A lone phenylalanine sits in a loop at this binding site, the only aromatic residue on a mostly helical surface of aliphatic, polar and charged side chains. It belongs to our target, a DUF1289 domain-containing protein from Pseudomonadota.

Target sequence: MTKKPDCTSAMQSLITEVRSDFPFNVPEANICGISCVGCPKKLLEIVDTELCDWESKLNNDVVPKLGEISQLGKLCKNVRRGLKRNGLVE

Starting design, a 70-residue minibinder: SDPIEMLFDALEILSPKDILESFDLIAENQGKSKAEQFRLLKAFIERKGRVFPSDRAIEVFLNFIRKAVQ

Co-folded model of the target and the binder:
Amino acid sequence: MTKKPDCTSAMQSLITEVRSDFPFNVPEANICGISCVGCPKKLLEIVDTELCDWESKLNNDVVPKLGEISQLGKLCKNVRRGLKRNGLVE
Amino acid sequence: SDPIEMLFDALEILSPKDILESFDLIAENQGKSKAEQFRLLKAFIERKGRVFPSDRAIEVFLNFIRKAVQ
Repeated sequence: MTKKPDCTSAMQSLITEVRSDFPFNVPEANICGISCVGCPKKLLEIVDTELCDWESKLNNDVVPKLGEISQLGKLCKNVRRGLKRNGLVE
Repeated sequence: SDPIEMLFDALEILSPKDILESFDLIAENQGKSKAEQFRLLKAFIERKGRVFPSDRAIEVFLNFIRKAVQ
């Protein structure tokens, strides 16, 4: 059956990619490094909270707006930059 | 560059409206080969006046869209 892509499918795909890449399973003792600009523990918590919130919304049939997908992508990009500066992603 | 960084860049480079139009473009052309879909998407990006850093980045964005339609 041909399915037209929609914002729900796009948001779920983005969440899946982020959860696959981000180091949510790294022990907290190993997260905060020497140069803790924008503490990576807090950065990971911010993203995890947003992902959980969206997963809950999607499970309750809330349809994301176009701008919300872009906003999540931008948040994740900014957080990933902080994680990279702290050596937690490639 | 890491594929997820390319995906984030694509989502920033394109406006939300352009992102939706790119999804519709690929959905309308699901019966075509991936190579043809790539050419269509690249032409669409050029028509919007946007510049992706490489063909690899366009391919990463196409793969993301293709997953969303399946």

All structures and outcomes here are computed predictions, and none has been measured at the bench. Each variant makes one change to the current lead, meaning the best binder so far, and is compared with it.

## Variant 1: P16E

What's the likely effect of P16E, in the binder's second helix?

Result: Likely a loss in binding. The proline rests against target L66 and G67, and with glutamate the binder can't be placed reliably. A flexible, charged side chain probably suits this nonpolar spot less well than a compact ring. Proline stays.

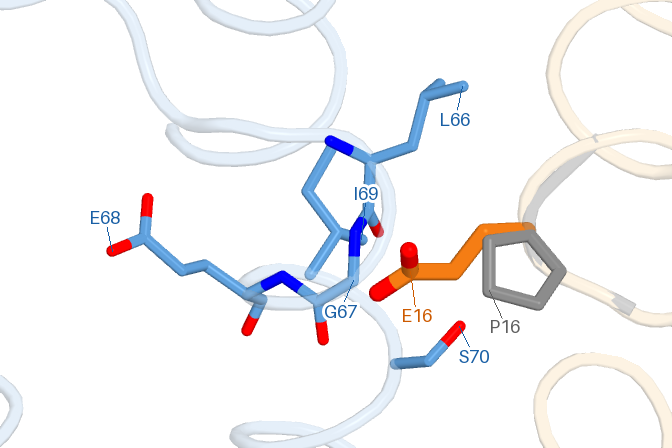
P16E laid onto the earlier design's pose, with the old side chain gray, the new one orange and target residues L66 through S70 blue. These views use one predicted model apiece and draw its polar contacts as dashes; the text counts only contacts that most of the models share.

## Variant 2: E5D

What does E5D, in the binder's first helix, do to the strength of the complex?

Result: Nothing notable is predicted. Like glutamate, aspartate lies against target R80 and forms salt bridges with R80 and K84, so either length of acid seems to serve. Elsewhere, binder D2 ends up near the like charge of target E90, and binder A68 loses touch with target S9. E5 stays.

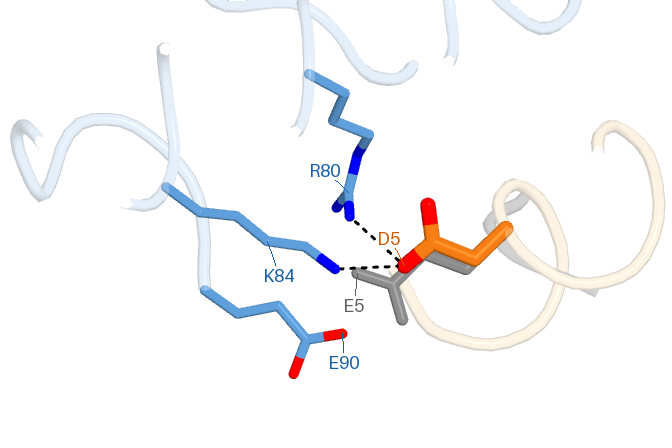
E5D beside target R80, K84 and E90.

## Variant 3: F8Y

If F8Y is made in the first helix, does binding suffer?

Result: Yes, predicted binding suffers badly. Binder F8 nestles among target V18, F22 (that lone phenylalanine), C76 and K77. The tyrosine variant has no dependable docking arrangement, perhaps because its added hydroxyl needs room and a hydrogen-bond partner that this greasy pocket can't supply. The change is dropped.

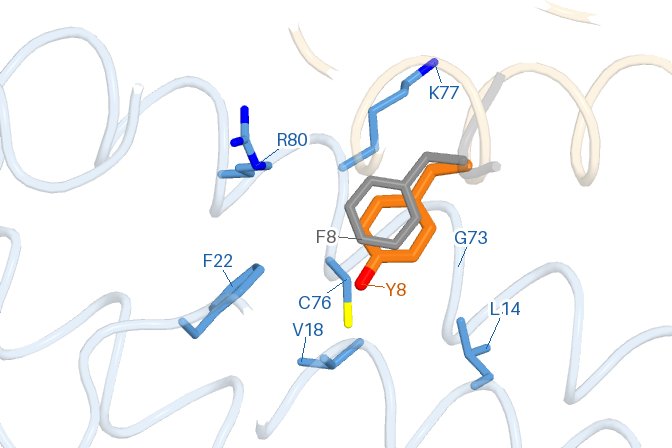
F8Y among target residues including V18, F22, C76 and K77.

## Variant 4: P16I

After P16I, in the second helix, does binding go down?

Result: Yes, it is predicted to fall sharply. Proline's contact with target L66 and G67 gives way to an uncertain complex. Isoleucine is nonpolar, so greasiness alone appears insufficient, and proline's shape or its hold on the backbone may be what counts. The starting design remains the current lead.

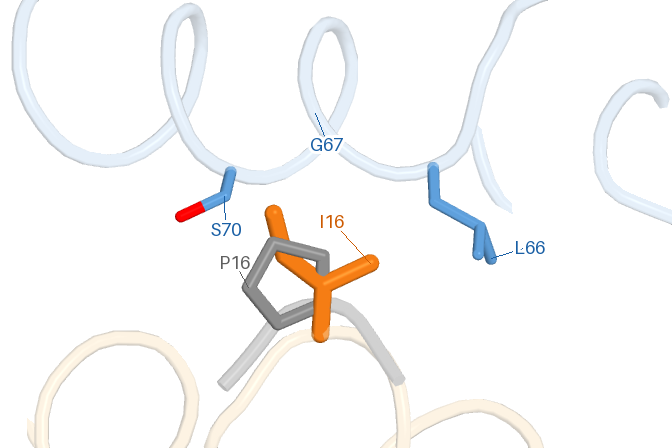
P16I beside target L66, G67 and S70.

## Variant 5: F23Y

Should F23Y, in the second helix, count as a gain-of-binding variant?

Result: No, it is predicted to lose binding. Both rings lie against target P5 and A10, so the contacts don't explain the loss. Putting a hydroxyl by these nonpolar residues may carry a cost. F23 stays.

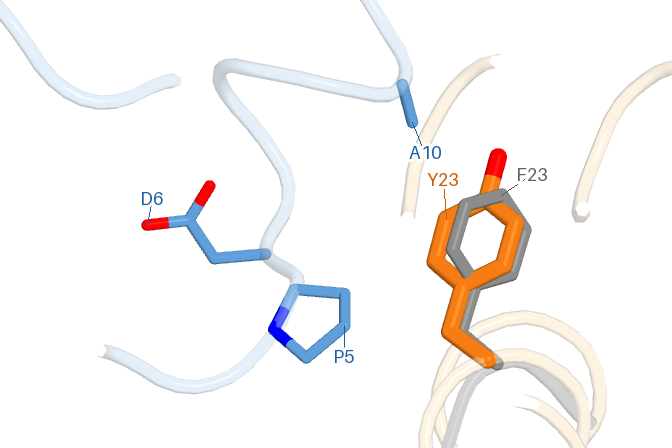
F23Y beside target P5, D6 and A10.

## Variant 6: A27R

What's the likely effect of A27R, further along the second helix?

Result: Likely a large gain in binding. Alanine touches target P5, whereas arginine reaches target D6 and forms a salt bridge. That pairing plausibly outweighs having the positive charge of target K3 nearby.

Other contacts shift too. Binder F8 picks up target L14, binder I19 meets target L66, and binder F23 moves from target P5 to D6, while binder V69 lets go of P5. The A27R design becomes the current lead.

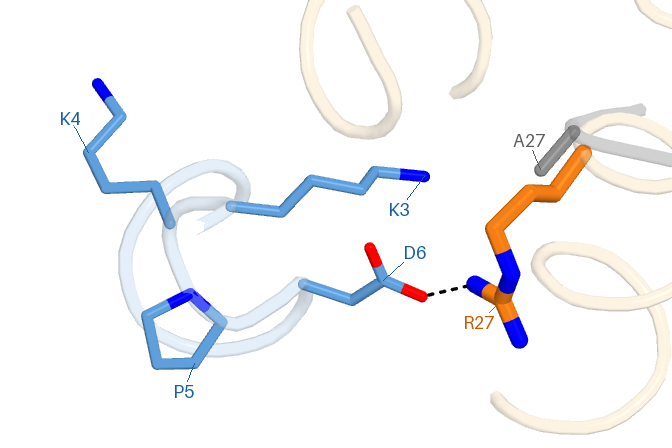
A27R beside target K3, K4, P5 and D6.

## Variant 7: F8W

What does F8W, in the first helix, do to the strength of the complex?

Result: It greatly weakens the modelled complex. In the current lead, binder F8 is enclosed by target L14, V18, F22, G73, C76 and K77. With tryptophan, no trustworthy placement emerges, and the double ring is probably too bulky for the space. F8 stays.

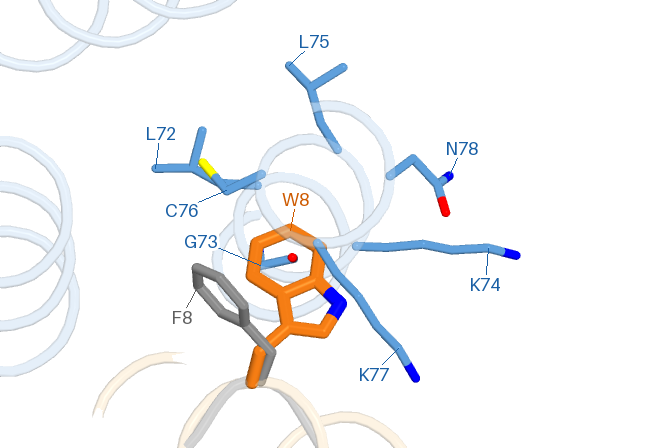
F8W laid onto the earlier design's pose, with target residues L72 through N78.

## Variant 8: F8R

If F8R is made instead, does binding suffer?

Result: Yes, it is expected to suffer severely. Phenylalanine's close fit between target V18, F22 and C76 is replaced by a complex too uncertain to read. Burying a charge there would be costly, and the tyrosine, tryptophan and arginine results together suggest a pocket selective for both size and nonpolar character. The change is dropped.

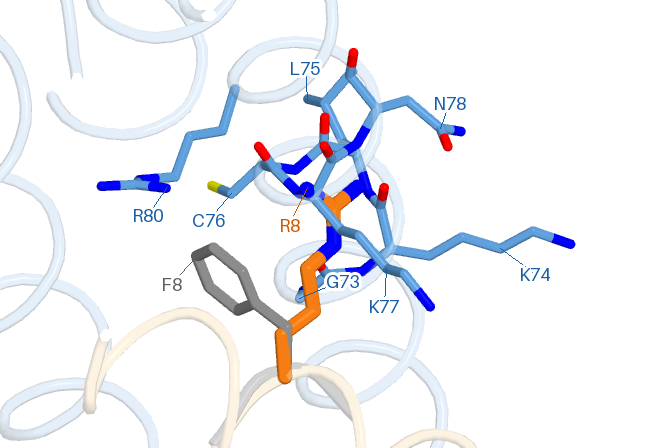
F8R laid onto the earlier design's pose, with target residues including G73, C76, K77 and R80.

## Variant 9: D2S

After D2S, in the binder's opening loop, does binding go down?

Result: No, predicted binding goes up. Aspartate forms a salt bridge with target R80 but also sits close to the negative target D21. Serine gives up both and only grazes R80. Relief from repulsion may be worth more than the bridge, especially as binder E5 already pairs with that arginine. D2S joins A27R in the current lead.

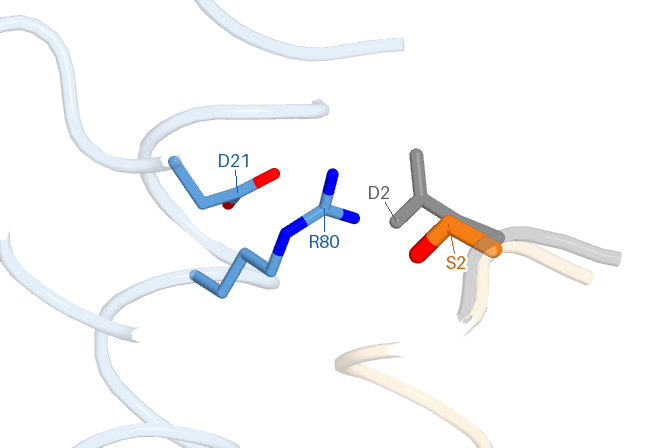
D2S beside target D21 and R80.

## Variant 10: E12D

Should E12D, in the first helix, count as a gain-of-binding variant?

Result: No, computed binding drops. Glutamate forms a salt bridge with target K77, while aspartate pairs with both K74 and K77. The contacts look better and so don't account for the outcome. Aspartate's shorter reach or poorer fit in a helix might be responsible. E12 stays.

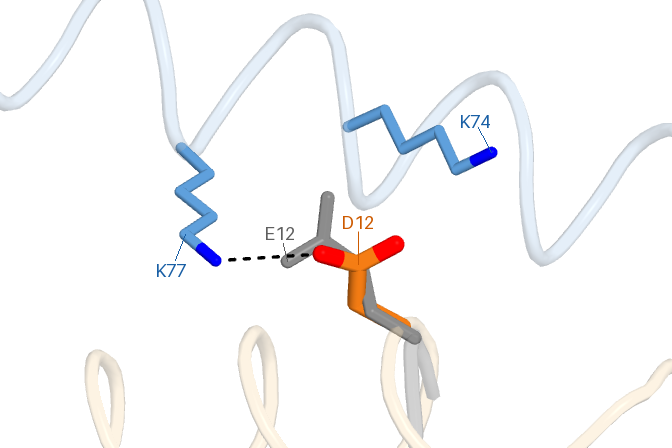
E12D beside target K74 and K77.

## Variant 11: L20G

What's the likely effect of L20G, in the second helix?

Result: Likely a gain in binding. The leucine touches target L66 in the starting design but has no consistent target contact in the current lead. Glycine just brushes L66, and binder F8 gains contact with target R80.

These contacts offer no clear explanation, and glycine usually destabilizes helices. Possibly removing the side chain lets the binder settle differently. L20G is carried forward with D2S and A27R.

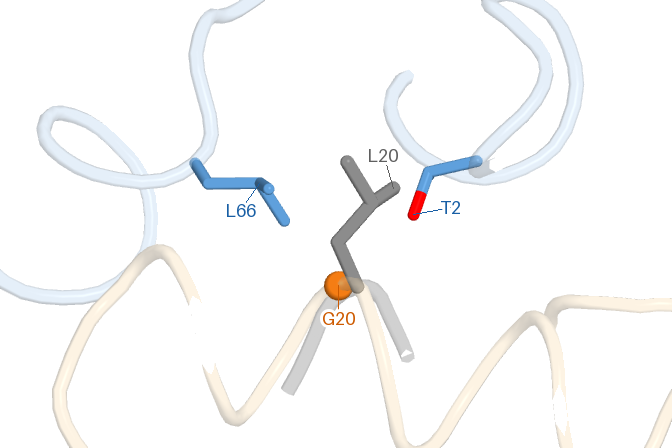
L20G with target T2 and L66.

## Variant 12: D9E

What does D9E, in the first helix, do to the strength of the complex?

Result: Nothing notable, by prediction. Aspartate's salt bridge with target K77 becomes a glancing contact with the longer glutamate. The bridge may be dispensable because binder E12 also pairs with that lysine. D9 stays.

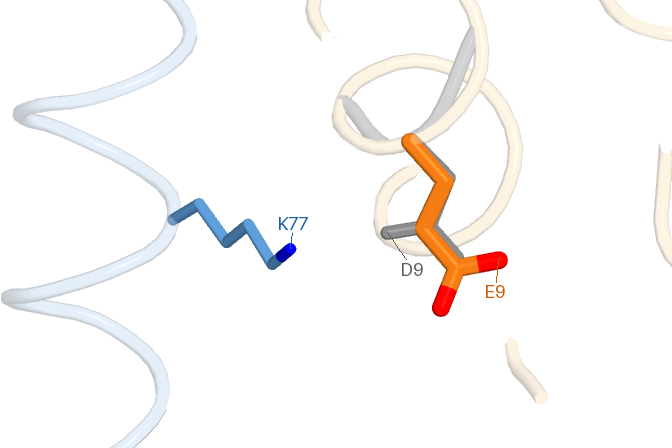
D9E beside target K77.

## Variant 13: D9Q

If D9Q is made at the same position, does binding suffer?

Result: No, it is expected to hold steady. Neutral glutamine loses the salt bridge to target K77 and finds no lasting partner, while binder V69 gains a backbone hydrogen bond to target K3. A negative charge seems optional here. The current lead is unchanged.

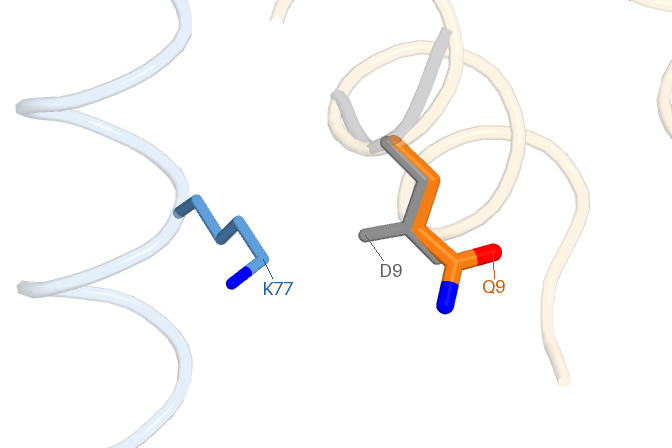
D9Q beside target K77.

## Variant 14: D24F

After D24F, in the second helix, does binding go down?

Result: No, predicted binding stays level. The aspartate sits near the like charge of target D6. Phenylalanine removes that pairing but makes no persistent contact of its own, which suggests the repulsion costs little. D24 stays.

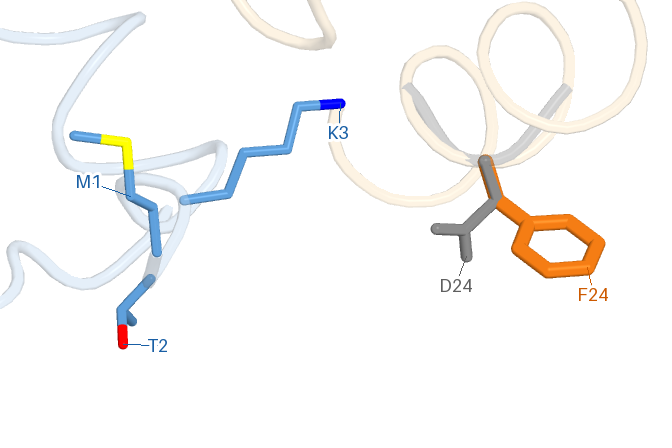
D24F with target M1, T2 and K3.

## Variant 15: D9L

Should D9L, in the first helix, count as a gain-of-binding variant?

Result: No, the modelled effect is neutral. Leucine trades the salt bridge for nonpolar contact with target K77, and binder E12 now leans on that lysine too. With acid, amide and hydrocarbon all faring alike, binder position 9 looks tolerant. The change is not kept.

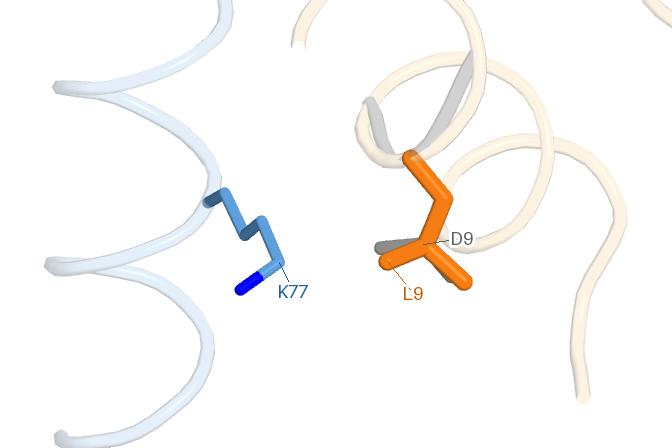
D9L beside target K77.

## Variant 16: A68T

What's the likely effect of A68T, in the binder's fourth helix?

Result: Likely no real change in binding. Alanine touches target A10, and threonine extends this to D6 and S9, with a backbone hydrogen bond to S9. Meanwhile, binder I19 loses target L66 and binder F23 loses target D6, so gains and losses may cancel. A68 stays.

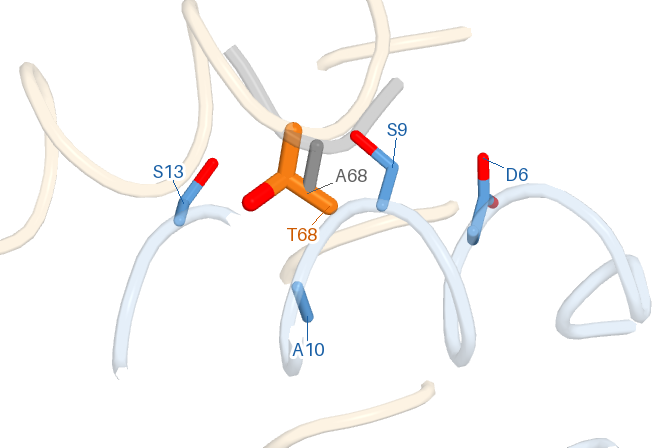
A68T beside target D6, S9, A10 and S13.

## Variant 17: S2N

What does S2N, in the opening loop, do to the strength of the complex?

Result: The computed strength is about the same. Asparagine lies against target R80, which serine only skims. Both are neutral, consistent with the idea that avoiding a negative charge near target D21 matters more than touching R80. S2 stays.

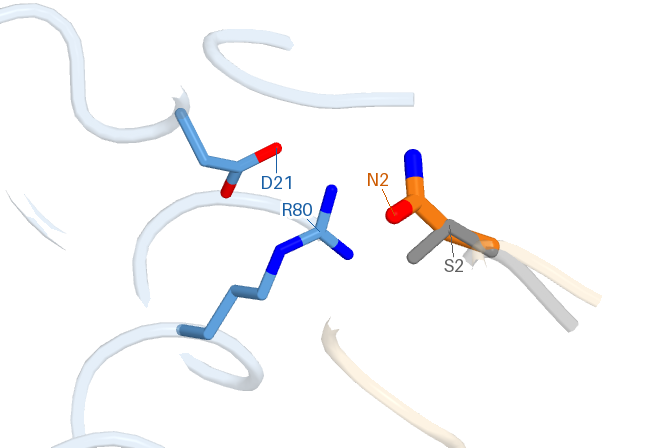
S2N beside target D21 and R80.

## Variant 18: F23Q

If F23Q is made in the second helix, does binding suffer?

Result: No, it is predicted to hold steady. Phenylalanine presses against target D6, A10 and L66, while glutamine makes only light contact with these and C7. Binder V69 gains a backbone hydrogen bond to target K3, and binder D24 is no longer close to target D6, which may compensate.

Since polar glutamine is tolerated, tyrosine's loss may reflect its size or where it holds its hydroxyl, though that change was made to a different lead. F23 stays.

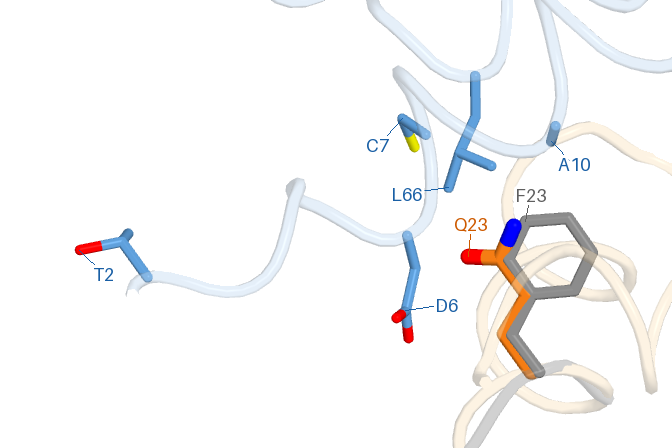
F23Q with target T2, D6, C7, A10 and L66.

## The overall best

The best design combines D2S, L20G and A27R. It is predicted to bind far better than the starting design, and its interface is modelled with confidence.

Final sequence: SSPIEMLFDALEILSPKDIGESFDLIRENQGKSKAEQFRLLKAFIERKGRVFPSDRAIEVFLNFIRKAVQ

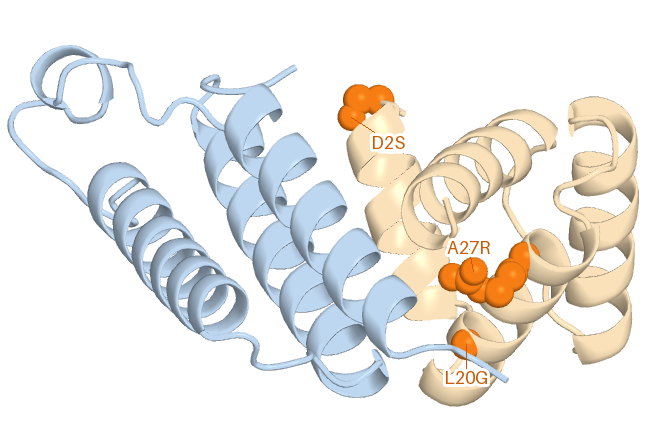
The final complex, with the target pale blue, the binder pale orange and the changes D2S, L20G and A27R as orange spheres.

## What this target wants

The predictions favor phenylalanine at binder position 8, in the pocket around target V18, F22 and C76, and proline at position 16, against target L66 and G67. Every replacement tried at either position lowers predicted binding. Binder I4, L11, I19 and F64 add nonpolar contacts, and binder K67 pairs with target E17, though no variant probes these.

Around that core, the predictions favor well-placed charges. Arginine at binder position 27, facing target D6, gives the largest gain. Glutamate is preferred to aspartate at position 12, facing target K77, while either acid serves at position 5, facing target R80 and K84. Binder position 2 does better with neutral serine or asparagine, and position 20 prefers glycine to leucine for unclear reasons. Positions 9, 24 and 68 tolerate the changes tried, and position 23 accepts phenylalanine or glutamine.

The predictions argue against a larger or more polar side chain at binder position 8, replacing the proline at 16, tyrosine at 23, and aspartate at 2 or 12. They also caution against judging a change by its added contacts alone, since an extra salt bridge or hydrogen bond does not always improve predicted binding.